# Side-chain replacements in a nanobody against an archaeal thiamine-binding protein

The starting design is a 113-residue nanobody modelled against a helical face of an archaeal thiamine-binding protein domain-containing protein.

Target sequence: MIIGEISTAPLDKGVHLHEYVKVAVSAIKNTGVKYKTSAMSTTFEAKDLDELLRVVRDAHNAIINLGSQRVYTIVKIDDRRDVDATMETKLGGL

Starting design: QVQLQESGGGLVQPGGSLRLSCAASGTITDDSLLGWYRQAPGKERELVASIFSEKLTKYAESVEGRFTISRDNVKNTLYLQMNSLKPEDTAMYYCRDILRNSWGQGTQVTVSS

Predicted structure:
């Protein structure tokens, strides 16, 4: 699996962003990937880069579909080609 | 998978009201992002309104203050209350489960004397 991390929010909806985070997490959930939401971001497992980027697009677009005119999205990609990584193996020994 | 069917369209005079309903065959949940779209002849399909929760709705500028989107998860139904209708609101209206990219077949709304 490839490990992704996403943080996404509208820049035009003020300081109370919790509901927008909820819709982005619902978009991630709907893709069927294994995911975990933390205080600052959502981490997930994708089978390949195409699936990872689809998850990113769906979460980003969910905020646009609620009328945001400016969405800020940060993505991390950890693509280990030497092992079949998981969120659990990435956390190993911590 | 969700199957969607719209109803409540028809012919109405300017200034009139209609209520559109969209029945879902599957379960609508708190994780559903739902919307109404419309397409006038020769134009692209446009978002009219979307709803994730009572606190999180969006309206197109052209319908804000006149249209109200709502949902009933117990009845698996999405609604659009359309008030103060104008000839420019004439279009085929579609409901959509946005995250699943599922569309209804549409219901025609015609605003004319």
């Amino acid at each position: 699996m490839i490990i992704g991390e996403i943080s996404t929010a509208p820049l035009d909806k003020g300081v109370h962003l919790h509901e927008y985070v909820k819709v982005a997490v619902s978009a991630i959930k709907n893709t069927g990937v294994k995911y975990k939401t933390s205080a600052m971001s959502t981490t997930f497992e994708a089978k390949d880069l195409d699936e990872l980027l689809r998850v990113v697009r769906d979460a980003h677009n969910a905020i646009i579909n609620l009328g945001s005119q400016r969405v800020y999205t940060i993505v991390k990609i950890d693509d280990r080609r030497d092992v079949d990584a998981t969120m659990e193996t990435k956390l190993g020994g911590l | 998978q969700v199957q969607l069917q719209e109803s409540g369209g028809g012919l109405v005079q300017p200034g009139g009201s209609l209520r559109l309903s969209c029945a879902a065959s599957g379960t609508i949940t708190d994780d559903s992002l739902l919307g109404w779209y419309r397409q006038a002849p020769g134009k692209e399909r446009e978002l009219v309104a979307s709803i994730f929760s009572e606190k999180l709705t969006k309206y197109a500028e052209s319908v804000e203050g006149r249209f109200t989107i709502s949902r009933d998860n117990v009845k698996n139904t999405l609604y659009l209350q359309m008030n103060s209708l104008k000839p420019e609101d004439t279009a085929m209206y579609y409901c959509r489960d946005i995250l699943r990219n599922s569309w209804g077949q549409g219901t025609q709304v015609t605003v004319s004397s």

Numbering is sequential along each chain, not by an antibody scheme. The binder's CDR1 (Asp31, Leu33), CDR2 (Ser50, Phe52, Leu56, Lys58) and CDR3 (Ile98, Leu99) meet the target's helical stretches Glu19–Asn30 and Ala62–Leu66, along with its loop residue Gly67. Every structure and every gain, loss or tie below is computed, not measured.

## Phe52→Val

Against the starting design, Phe52→Val is predicted to bind far worse. The CDR2 phenylalanine rests on the target's Lys22, Val23, Ser26 and Leu66, whereas the valine candidate has no reliable placement. Valine is probably too short to span both helices.

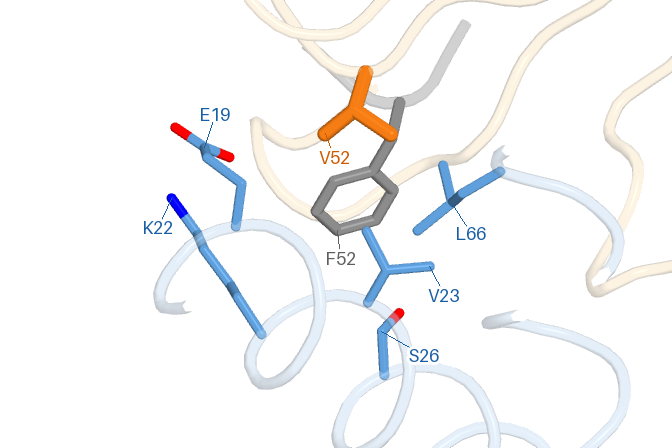
Phe52→Val near target Lys22, Val23, Ser26 and Leu66, with the old side chain gray, the new one orange and target residues blue. Each close-up shows one of several predicted models, with close polar atoms joined by dashes; the text counts only contacts that most of the models share.

## Arg100→Glu

Predicted binding after Arg100→Glu is about the same. Either side chain at this CDR3 position only grazes the target's Asn30, which may explain why reversing the charge matters little. The starting design is retained.

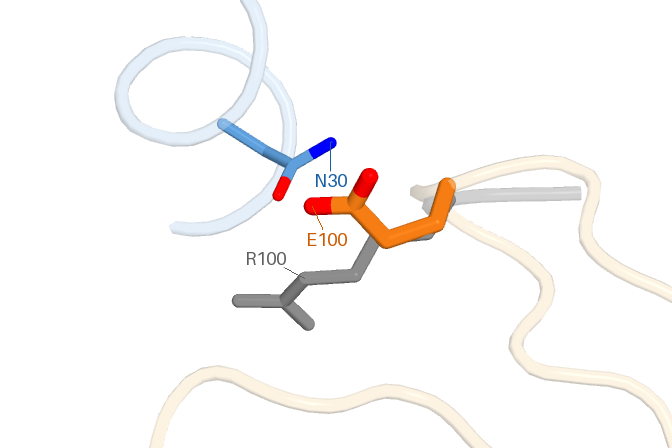
Arg100→Glu beside target Asn30.

## Phe52→Tyr and Arg100→Lys

Phe52→Tyr with Arg100→Lys counts as a predicted gain. Tyrosine keeps the ring's contacts and adds hydrogen bonds to the target's Ser26 and Lys22 backbone, while lysine, like arginine, only brushes Asn30. A hydroxyl suits this partly polar site, although the two effects cannot be separated. This candidate becomes the best design so far.

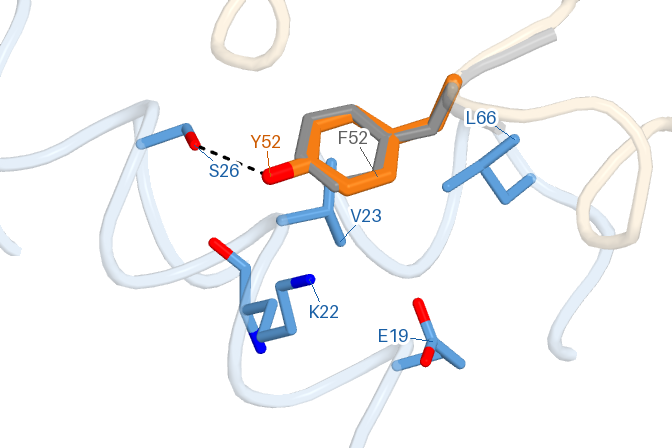
Phe52→Tyr near target Lys22, Val23, Ser26 and Leu66.

## Ile98→Ala

Compared with the best design so far, Ile98→Ala is expected to bind far worse. In CDR3, isoleucine lies against the target's Asn65; with alanine, the complex cannot be modelled with confidence. The lost bulk may support both that contact and the loop's shape.

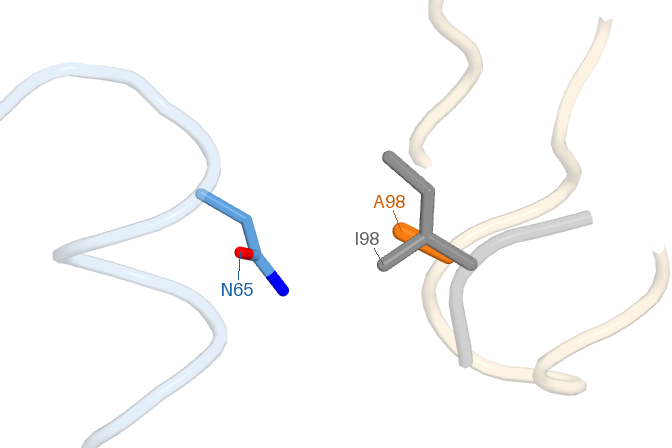
Ile98→Ala beside target Asn65.

## Leu56→Val and Lys100→Gln

Modelled binding after Leu56→Val and Lys100→Gln is weaker. The CDR2 leucine reaches the target's Glu19, Tyr20 and Leu66, but valine misses Tyr20. Glutamine stays marginal at Asn30, and the binder's Asp31 no longer packs against target Lys29. Shorter reach at position 56 is a plausible, though not isolated, cause.

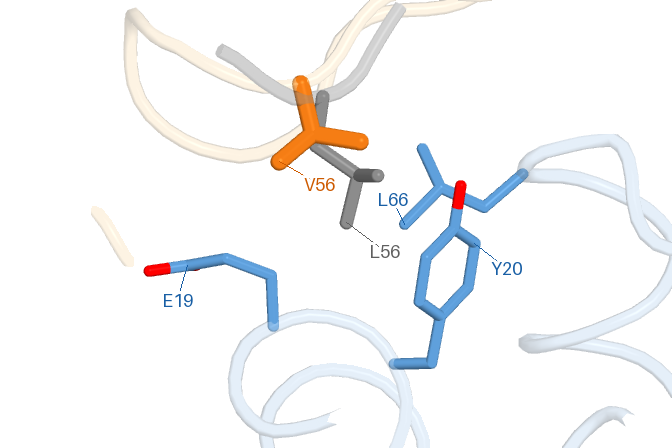
Leu56→Val near target Glu19, Tyr20 and Leu66.

## Ser50→Phe

Ser50→Phe amounts to a large predicted loss. The CDR2 serine's hydrogen bond to the target's Asn65 backbone gives way to a ring contact with Leu66. The binder's Leu33 also leaves Val23 and Ala62, and its Tyr52 leaves Leu66, suggesting that the ring wedges the surfaces apart.

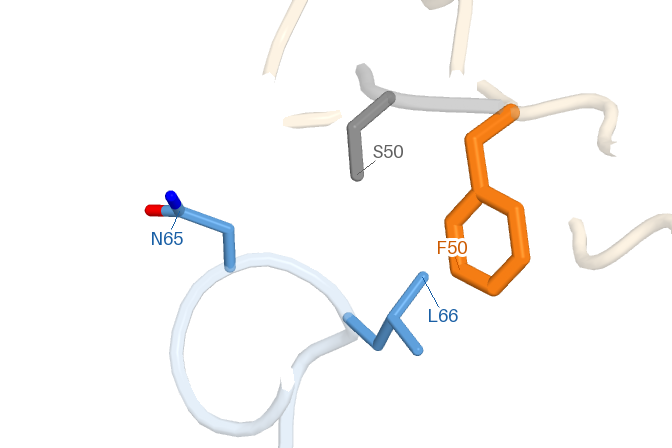
Ser50→Phe beside target Asn65 and Leu66.

## Ser50→Glu

The Ser50→Glu candidate is computed to bind far worse than the best design so far. No dependable arrangement replaces the one in which serine bonds to the target's Asn65 backbone. Glutamate is polar, but probably too long, and its charge would be costly to bury.

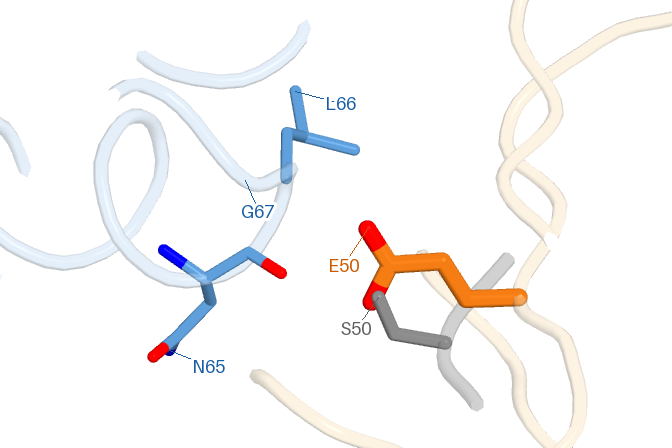
Ser50→Glu near target Asn65, Leu66 and Gly67.

## Asp31→Gly

Binding after Asp31→Gly is predicted to be weaker. The CDR1 aspartate lies against the target's Ser26 and Lys29, hydrogen-bonding to the first and forming a salt bridge with the second. Glycine keeps only a faint contact with Ser26, so the missing polar pairing likely explains the decline.

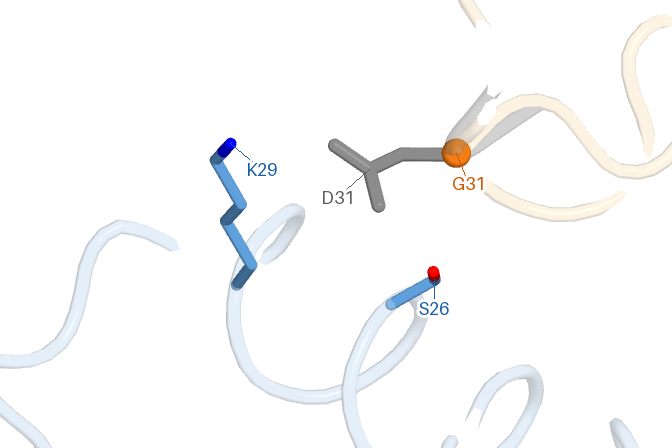
Asp31→Gly beside target Ser26 and Lys29.

## Leu56→Trp

Leu56→Trp is a major setback for predicted binding. Leucine fits against the target's Glu19, Tyr20 and Leu66, while the tryptophan candidate has no trustworthy docked position. Its broad, rigid ring may exceed the available space.

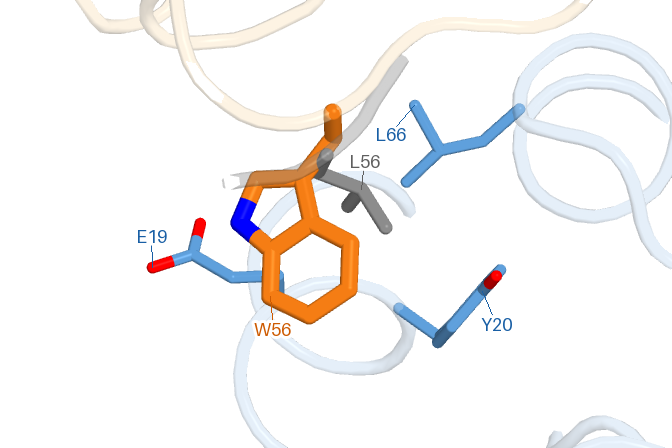
Leu56→Trp near target Glu19, Tyr20 and Leu66.

## Tyr52→Gly and Leu99→Phe

With Tyr52→Gly and Leu99→Phe, modelled binding is far worse, and the binder's position is uncertain. Glycine removes the ring spanning both helices. Phenylalanine enlarges a CDR3 leucine that contacts the target's Ser26, Ala27 and Asn30 and makes a backbone hydrogen bond with Asn30. A cavity, crowding or both could be responsible.

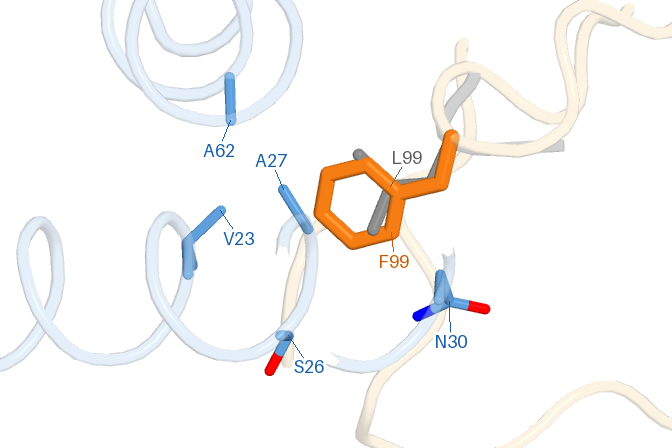
Leu99→Phe near target Ser26, Ala27 and Asn30.

## Tyr52→Thr

Expected binding after Tyr52→Thr is much weaker, and no convincing complex emerges. Threonine keeps a hydroxyl, but probably cannot reach the target's Lys22 backbone and Ser26 or cover Val23 and Leu66 as tyrosine does. Together with the valine result, this suggests that the site needs the ring's reach.

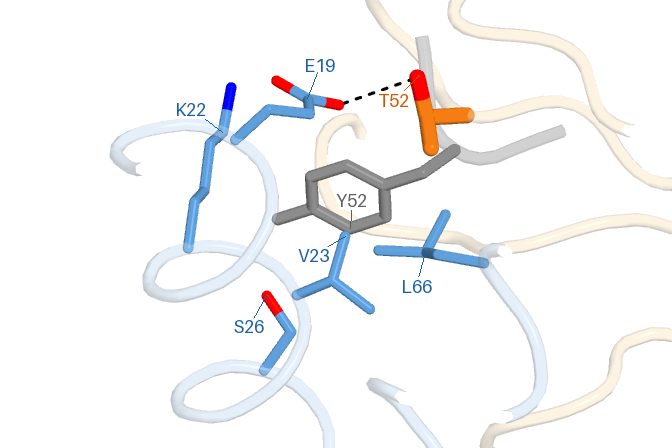
Tyr52→Thr near target Lys22, Val23, Ser26 and Leu66.

## Leu33→Ile

Leu33→Ile counts as an improvement in predicted binding. This CDR1 position keeps the target's Ala62 and Leu66 but gives up Val23, and the binder's Leu99 loses Ser26. The contacts do not explain the gain, though isoleucine's branching may suit the local backbone. The replacement is carried forward.

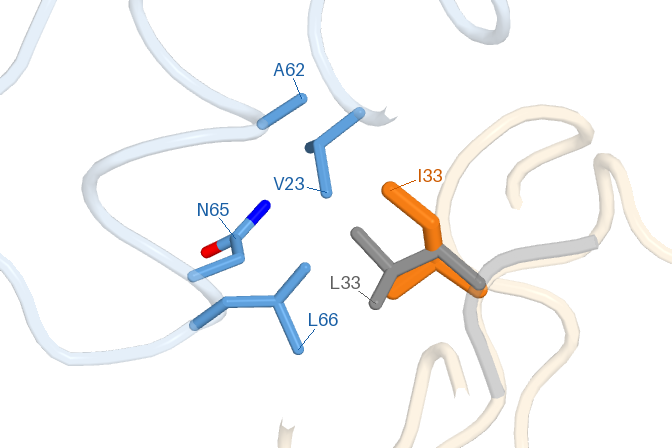
Leu33→Ile near target Val23, Ala62 and Leu66.

## Ile51→Leu and Leu99→Gln

Against the best design so far, Ile51→Leu with Leu99→Gln is predicted to bind far worse, and its placement is unreliable. In CDR2, Ile51 only skims the target's Leu66, whereas Leu99 sits against Ala27 and Asn30. Glutamine may be too polar there, but a change in CDR2 shape could also contribute.

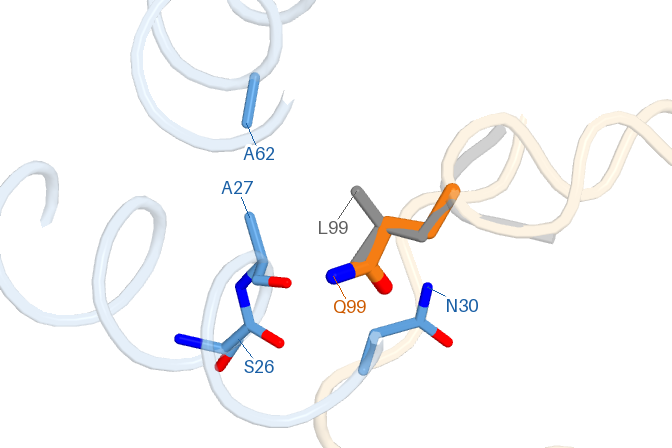
Leu99→Gln near target Ser26, Ala27 and Asn30, with the candidate overlaid on the earlier design's pose.

## Lys58→His

Computed binding after Lys58→His is stronger. Both CDR2 side chains lie against the target's Leu66 and Gly67, while the binder's Ser53 gains a hydrogen bond to target Glu19. The benefit may therefore come indirectly, from a small adjustment of the loop. This candidate becomes the best design so far.

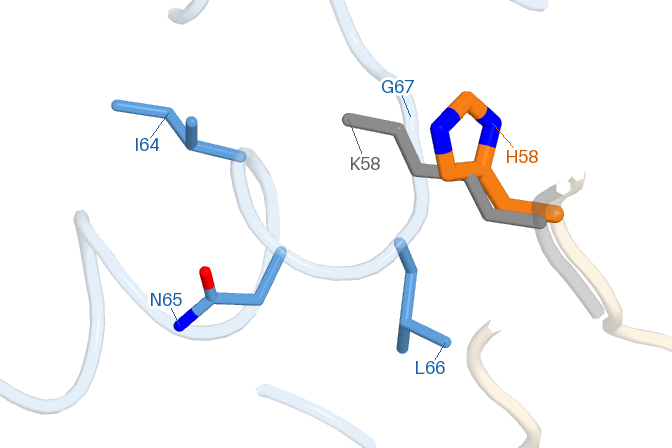
Lys58→His near target Asn65, Leu66 and Gly67.

## Tyr52→Arg and Leu99→Arg

Tyr52→Arg with Leu99→Arg is a large predicted loss, with no credible binding arrangement. Flexible, charged side chains replace the ring over the target's Val23 and Leu66 and the leucine beside Ala27. Both sites probably accommodate charge poorly, but their contributions are unresolved.

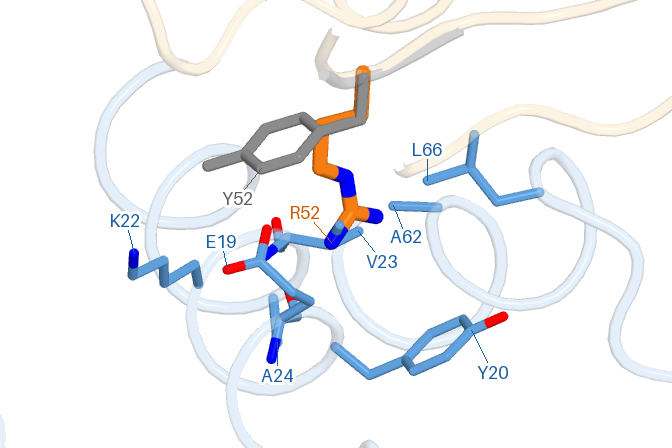
Tyr52→Arg near target Lys22, Val23 and Leu66, with the candidate overlaid on the earlier design's pose.

## Asp31→Ser and Tyr52→Arg

The Asp31→Ser and Tyr52→Arg candidate is expected to bind far worse. Serine loses the salt bridge to the target's Lys29 and scarcely meets Ser26. Arginine still touches Lys22 and Val23 and bonds to Ser26, but loses Leu66 and the Lys22 backbone bond. The binder's Ile33 leaves Ala62, and its Ser53 and Lys100 lose hydrogen bonds to Glu19 and Asn30, respectively, suggesting a general loosening.

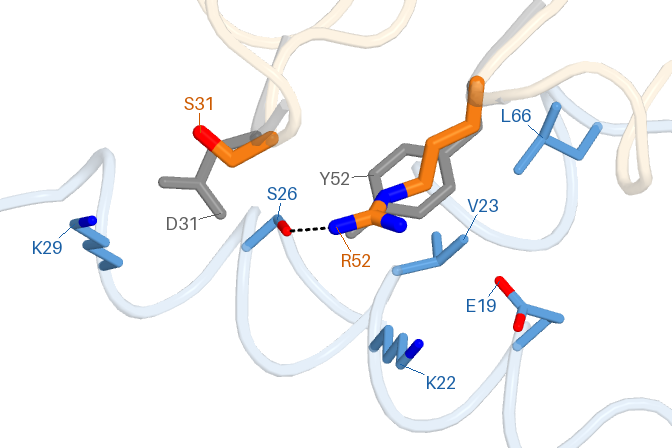
Asp31→Ser and Tyr52→Arg near target Lys22, Val23, Ser26, Lys29 and Leu66.

## Ser50→Arg and Tyr52→Glu

Predicted binding after Ser50→Arg and Tyr52→Glu is much weaker, and the docking is uncertain. Arginine brings bulk where serine bonds to the target's Asn65 backbone, and glutamate puts charge where tyrosine covers Val23 and Leu66. Either could disrupt the fit.

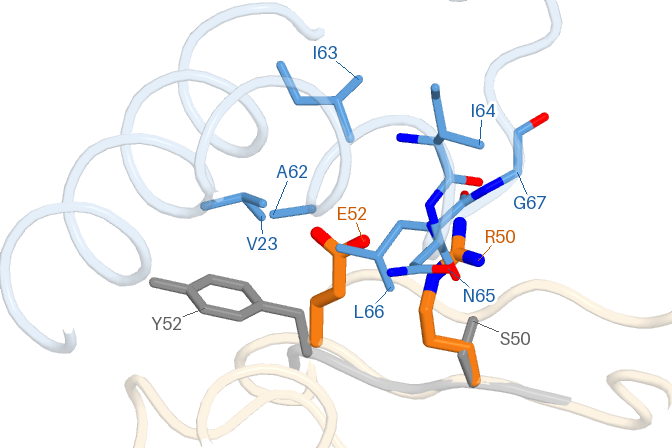
Ser50→Arg and Tyr52→Glu near target Val23, Asn65 and Leu66, with the candidate overlaid on the earlier design's pose.

## His58→Ser

His58→Ser is roughly neutral for predicted binding. Serine keeps the target's Leu66 but loses Gly67, while the binder's framework Leu47 gains contact with Asn65, perhaps in compensation. A ring thus seems unnecessary here, although histidine is retained.

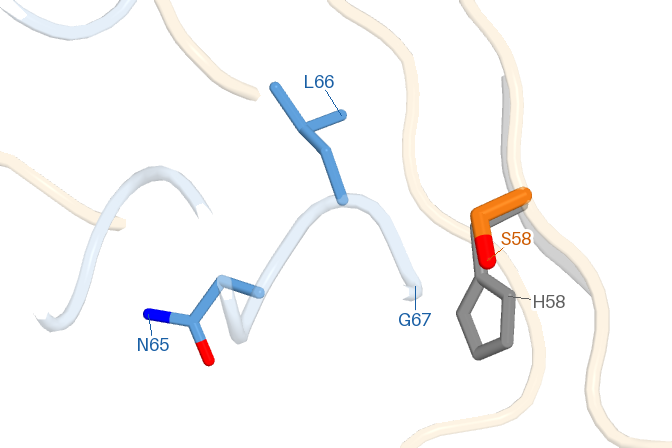
His58→Ser near target Asn65, Leu66 and Gly67.

## The resulting design

The best design overall carries Leu33→Ile, Phe52→Tyr, Lys58→His and Arg100→Lys. It has a confidently modelled interface and is predicted to bind far better than the starting design.

Final design: QVQLQESGGGLVQPGGSLRLSCAASGTITDDSILGWYRQAPGKERELVASIYSEKLTHYAESVEGRFTISRDNVKNTLYLQMNSLKPEDTAMYYCRDILKNSWGQGTQVTVSS

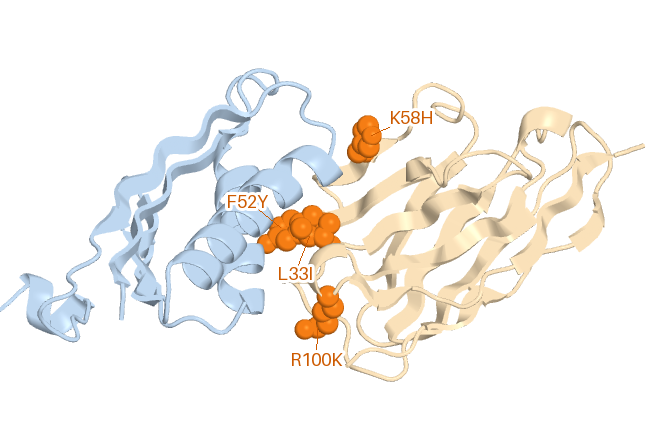
The whole complex, with the target pale blue, the binder pale orange and side chains that differ from the start as orange spheres.

## What the target wants from a binder

The predictions favor an aromatic ring at binder position 52, covering the target's Val23 and Leu66, with tyrosine also bonding to Ser26 and the Lys22 backbone. Around it they favor medium-sized aliphatic side chains: Ile33 on Ala62 and Leu66, Leu56 on Glu19, Tyr20 and Leu66, and Ile98 on Asn65. Leu99, against Ala27 and Asn30, also appears worth keeping, although it is replaced only alongside other residues.

The preferred polar contacts are the binder's small Ser50 at the target's Asn65 backbone and its acidic Asp31 at Ser26 and Lys29. Binder positions 58 and 100 look more tolerant: histidine or serine serves at the first, and even a charge reversal has little predicted effect at the second.

The models argue against enlarging Ser50, exchanging the ring at 52 for a short or charged side chain, making position 56 as bulky as tryptophan, trimming Ile98 or removing the acid at 31.